Target, an endonuclease domain-containing protein from Novosphingobium pokkalii: MLPAMDTAWQRANDKGDQRPTARARQLRNNATEPERRLWQALRNRQVLGVRFNRQFPVGPYICDFVSRELRLVIEIDGATHAQSEDHDRRRTAFLESQGWRVVRFWNGDVMSNRDGVVLELVRVLKELGVAGDV

Starting binder, an 80-residue minibinder: MSELERKKLQFLLRKAEHSLKVYLRSKDKHRFKEEIVGVGKGAEVYNFEEFKRNLEEAESDEAFKEIVEELKAYIERKLA

Backbone model:
Amino acid sequence: MLPAMDTAWQRANDKGDQRPTARARQLRNNATEPERRLWQALRNRQVLGVRFNRQFPVGPYICDFVSRELRLVIEIDGATHAQSEDHDRRRTAFLESQGWRVVRFWNGDVMSNRDGVVLELVRVLKELGVAGDV
Amino acid sequence: MSELERKKLQFLLRKAEHSLKVYLRSKDKHRFKEEIVGVGKGAEVYNFEEFKRNLEEAESDEAFKEIVEELKAYIERKLA
């Protein structure tokens, strides 16, 4: 299945920070390290057979990981960001208004205790009705 | 206790600590109550429905903090 109607949302990936310098690339790579680490655990249906997509557009937002079948969004949050609180609130409210369940993991936990993150995700998936080993 | 159960409890403990820290600085208090409900469910707190109700009824930062500190102590005892 090819979601051809998502072209406008794919252009939203172009966040307007068009600065492909070596420093900008380095900062993006550091910021995505927790995403890479979690993706290695999620890819290839490794968690209860659930398929996840990375960098998936939902409305005006690009979500870190989604399961379309379960309508689940997984987001990796950076360090405490009090000044971005309003943006995060609006983002979550939008996603939930569209029927998505949003689960957030702190990047420190992804880096230092990925197994714990995956176990918590398994718990959430079972709440959503995914059958799995106990 | 299995090593995976230990890692789960360590994750939950840190999540409770982080959620409380951000809650005290946040204008969106309801979000962090929901996070702590999830920690309590994952840690299998005794009498979860009462725990959840106490969290939902907490109307001050002090009441919320007290509930979270009790949850952390419970998890710490399981890890000990």

The site spans helices, strands and a loop of the target. One part is a helical face carrying D115, G116, V117, L119 and E120, together with nearby F105, W106 and D109. The binder's first helix lies along it, presenting L4, K7, K8, F11, R14 and H18. Farther along, binder S26, D28 and R31 meet a charged patch of target E85, R89, D77 and R104, while K41 in the second helix pairs with target E127.

All structures and outcomes here are computed predictions, with no experimental check. Each variant is compared with the reference, the best design up to that point, which at first is the starting binder.

## Variant 1: L4Q

With L4Q in place, predicted binding is far weaker than for the reference. Binder L4, near the start of the first helix, packs against target L119. Glutamine replaces its hydrocarbon tip with a polar amide, probably a poor partner for leucine. The variant has no reliable pose, so its new contacts are unknown.

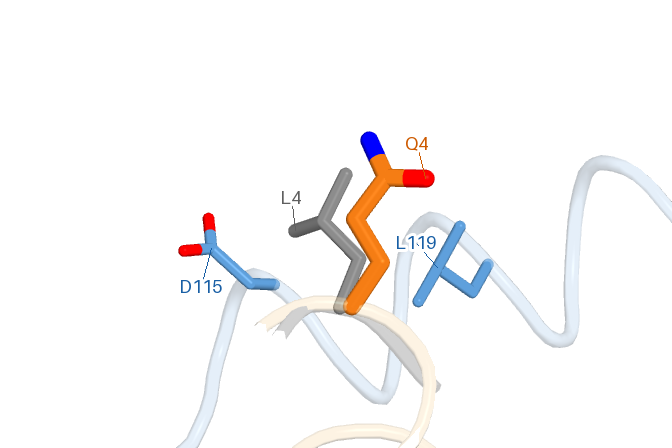
L4Q near target D115 and L119, with the old side chain gray, the new one orange and target residues blue. Dashes in these pictures mark polar contacts in a single prediction; a bond that most other predictions lack is treated as absent in the text.

## Variant 2: L4A

The L4A binder is predicted to underperform the reference by a wide margin. Alanine is nonpolar and favors helices, but it is probably too short to reach target L119 as leucine does. Again, no dependable complex emerges.

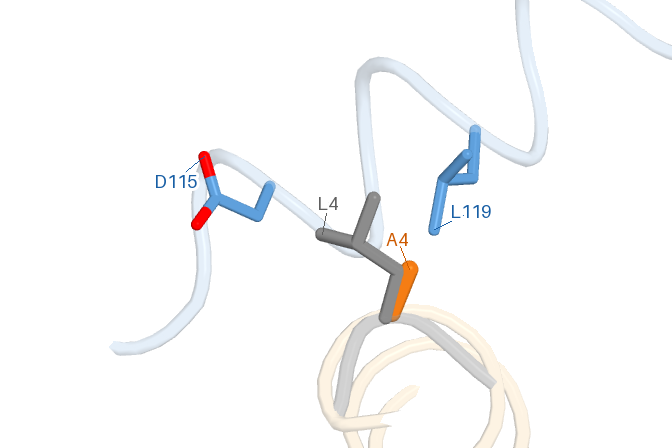
L4A, overlaid on the reference pose, near target D115 and L119.

## Variant 3: D28M

The expected effect of D28M is that binding gets much weaker. Binder D28 sits in the loop between the first two helices, against target R89. Methionine removes a negative charge beside that arginine and may also change the loop's shape, though the pose is too uncertain to check either idea.

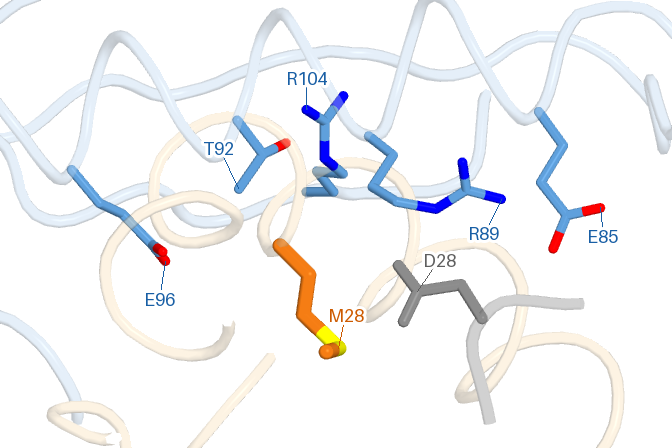
D28M, overlaid on the reference pose, near target E85, R89 and R104.

## Variant 4: S26Y

With S26Y, modelled binding is weaker than for the reference. Binder S26 ends the first helix and hydrogen bonds to target E85. Tyrosine keeps a hydroxyl but holds it much farther out on a bulky ring, which may not fit here. The binder's placement becomes uncertain.

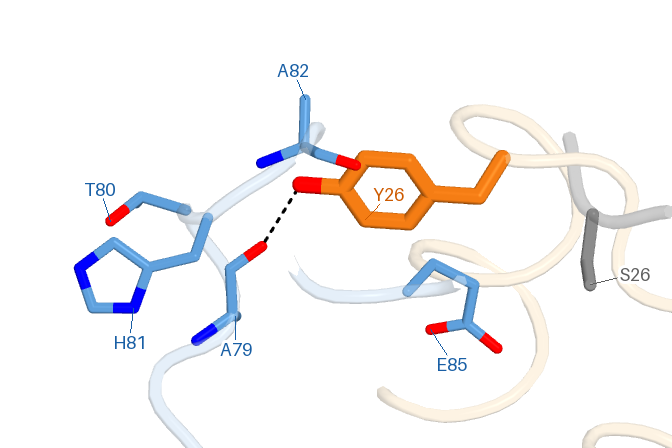
S26Y near target H81, A82 and E85.

## Variant 5: L4K

The L4K binder falls far short of the reference in the prediction, with no settled pose. Lysine is long enough to reach target L119, but it is flexible and charged. Taken with glutamine and alanine, this suggests that position 4 needs both bulk and nonpolar character.

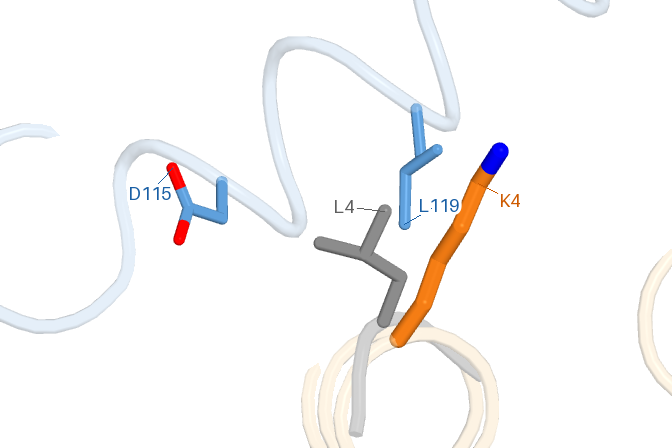
L4K near target D115 and L119.

## Variant 6: F11N

F11N is expected to weaken binding. Binder F11, in the first helix, packs against target F105, D109, G116, V117 and E120. Because glycine has no side chain, G116 plausibly leaves room for a ring to lie close to the target helix. Small, polar asparagine would fill that space poorly, and it yields no trustworthy pose.

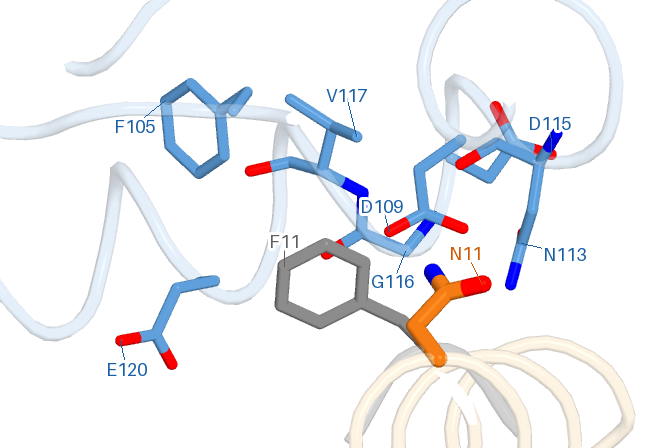
F11N, overlaid on the reference pose, near target F105, G116 and V117.

## Variant 7: K27V

With K27V in place, computed binding is far weaker than for the reference. Binder K27 is a loop residue with no consistent target contact, and the variant cannot be placed reliably, so contacts do not explain the loss. Valine branches close to the backbone and might disturb the loop that positions S26 and D28.

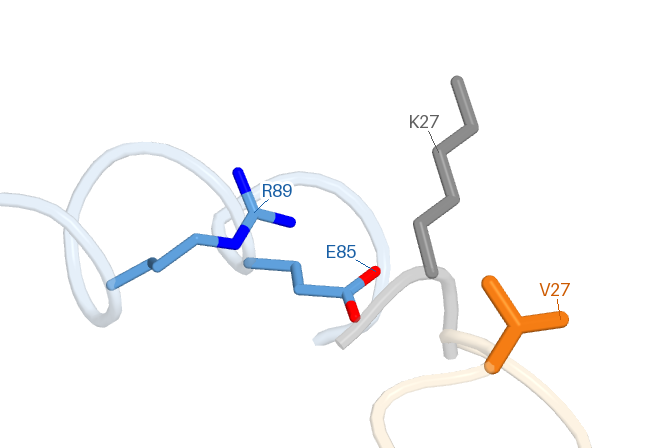
K27V, overlaid on the reference pose, near target E85 and R89.

## Variant 8: K27A

The K27A binder is predicted to perform like the reference. Alanine only grazes target E85, where lysine had no lasting contact. The lysine's charge therefore seems dispensable, which points to valine's shape as the earlier problem. With no clear gain, K27 stays.

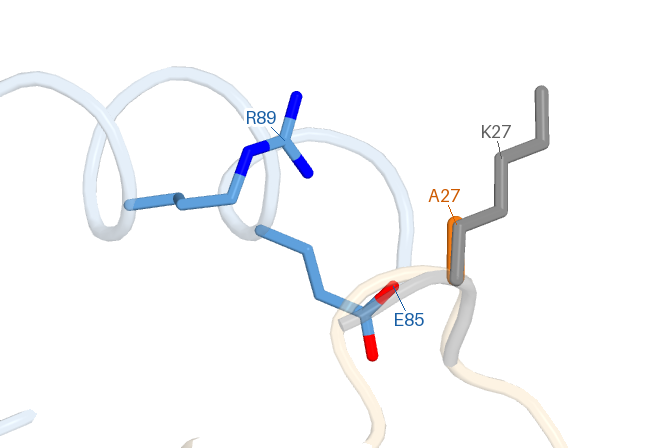
K27A near target E85 and R89.

## Variant 9: D28E

The predicted effect of D28E is that binding gets weaker. Glutamate preserves the negative charge that the binder offers target R89 and adds just one methylene, yet no well-defined complex results. Charge alone is apparently not enough: aspartate's shorter reach may suit the arginine, the loop or both.

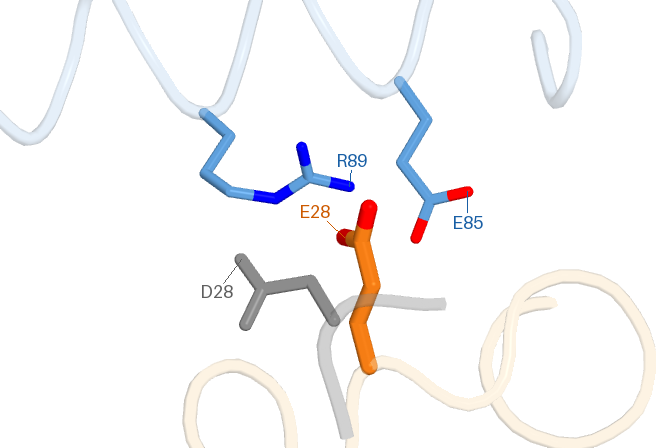
D28E, overlaid on the reference pose, near target E85 and R89.

## Variant 10: F11H

With F11H, predicted binding is much weaker than for the reference, and the pose is unresolved. Histidine is aromatic, but smaller and more polar than phenylalanine. It probably makes a poor cover for the nonpolar surface around target F105 and V117.

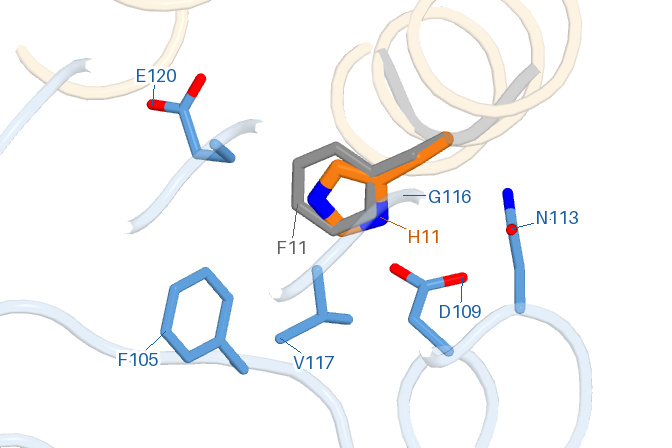
F11H, overlaid on the reference pose, near target F105, G116 and V117.

## Variant 11: F11Y

The F11Y binder is predicted to outperform the reference. Tyrosine keeps the six-membered ring and packs against the same target residues: F105, D109, G116, V117 and E120. Its hydroxyl may be comfortable at the patch's polar rim, but no new hydrogen bond appears, so the contacts leave the gain unexplained. This variant becomes the reference.

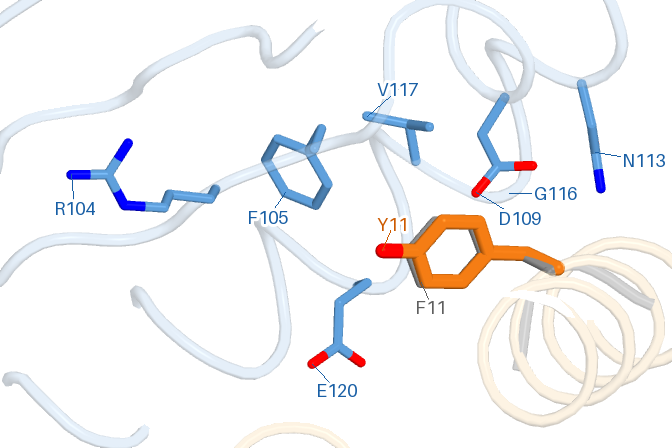
F11Y near target F105, D109, G116, V117 and E120.

## Variant 12: Y11A

Y11A is expected to make binding far weaker. Cutting the binder's ring back to a methyl group presumably leaves a gap over target F105, G116 and V117, and the complex no longer takes a definite form.

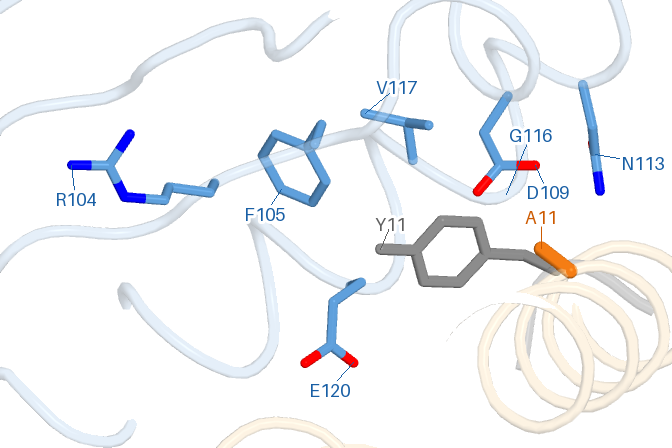
Y11A, overlaid on the reference pose, near target F105, G116 and V117.

## Variant 13: Y11R

With Y11R in place, modelled binding is far weaker than for the reference. Arginine is large and could in principle pair with target D109 or E120, but no reliable pose supports this. The spot seems to need a largely nonpolar ring, despite the acids around it.

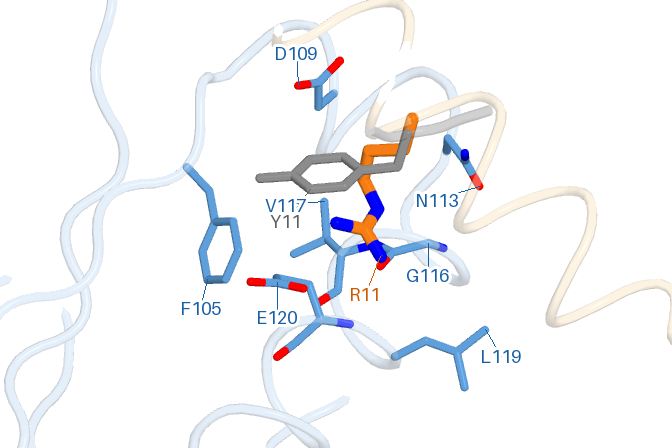
Y11R, overlaid on the reference pose, near target F105, D109 and E120.

## Variant 14: K27Y

The K27Y binder underperforms the reference in the prediction. In the current reference, binder K27 hydrogen bonds to target E85 through its backbone, and tyrosine keeps that bond. The contacts do not account for the loss, though the ring adds bulk to the loop without gaining a partner.

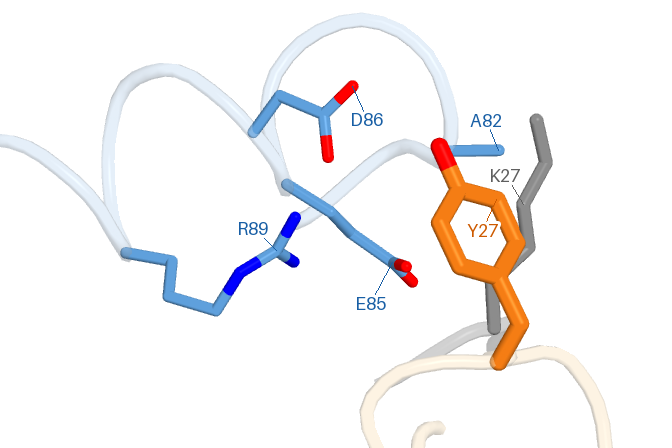
K27Y near target E85, D86 and R89.

## Variant 15: R14S

The expected effect of R14S is that binding gets stronger. Binder R14, one helical turn from Y11, formed a salt bridge with target D109 in the starting design but only brushes it in the current reference. Serine hydrogen bonds to D109. A short side chain may make this close contact more easily than a long, mobile one. R14S joins F11Y in the reference.

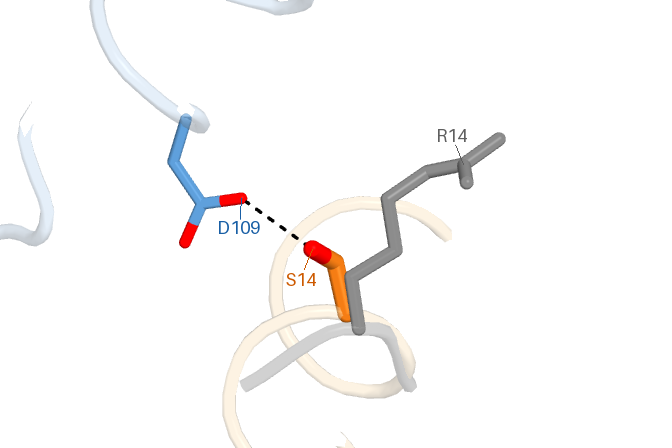
R14S beside target D109.

## Variant 16: K8Y

With K8Y, predicted binding is far stronger than for the reference. Binder K8, in the first helix, packs against target L119 but brings its positive charge close to target R123. Tyrosine keeps the L119 contact, adds packing against target E120 and hydrogen bonds to it. The gain plausibly combines better packing, the new bond and relief of charge repulsion.

Contacts shift elsewhere too. Binder L4 now packs against target D115, and binder S26 trades its hydrogen bond to target E85 for packing there and a backbone hydrogen bond with target R89. K8Y is carried forward into the reference.

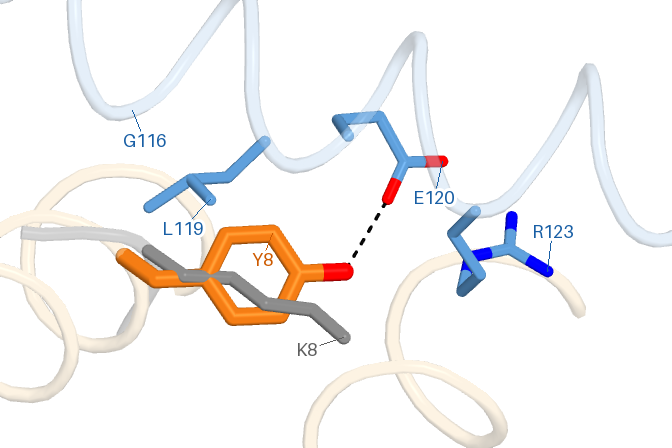
K8Y near target G116, L119, E120 and R123.

## Variant 17: Y11F

The Y11F binder is predicted to perform about as well as the reference. Phenylalanine packs against the same target residues as tyrosine. Although F11Y helped earlier, the hydroxyl makes little difference once S14 and Y8 are present, suggesting that the ring is the essential feature. Y11 stays.

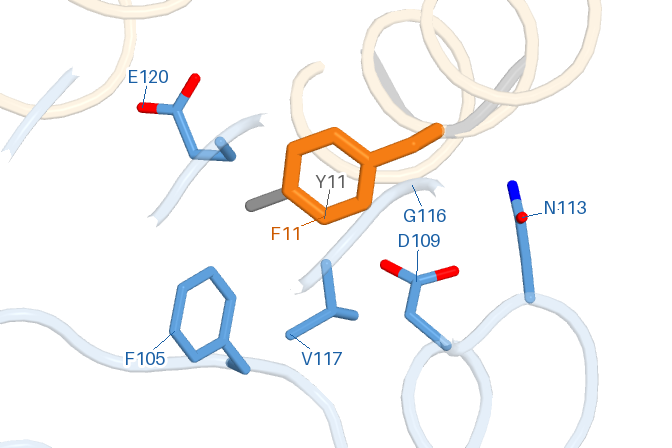
Y11F near target F105, D109, G116, V117 and E120.

## What this target wants

The best design combines K8Y, F11Y and R14S. It has a confidently modelled interface and is predicted to bind far better than the starting binder.

Final sequence: MSELERKYLQYLLSKAEHSLKVYLRSKDKHRFKEEIVGVGKGAEVYNFEEFKRNLEEAESDEAFKEIVEELKAYIERKLA

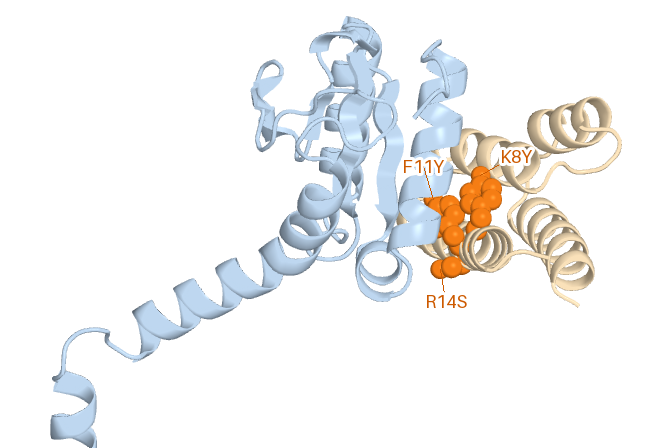
The final complex, with the target pale blue, the binder pale orange and the side chains that differ from the start as orange spheres.

The predictions favor an interface carried by one face of the binder's first helix. Position 11 needs tyrosine or phenylalanine over target F105, G116 and V117, while small, more polar or charged replacements fare poorly. Position 8 favors tyrosine, which packs against target L119 and hydrogen bonds to E120, over a lysine close to R123. Position 14 favors a small hydrogen-bond donor, serine, for target D109. Position 4 favors leucine over shorter or polar side chains.

Around the loop, the predictions favor keeping binder S26 small and D28 as aspartate, which forms a salt bridge with target R89 in the final model. Position 27 tolerates lysine or alanine, but valine and tyrosine are best avoided. The final model also has salt bridges from binder K7, R31 and K41 to target D115, D77 and E127, respectively, and packs binder H18 against target W106, though no variant tests how much these contribute.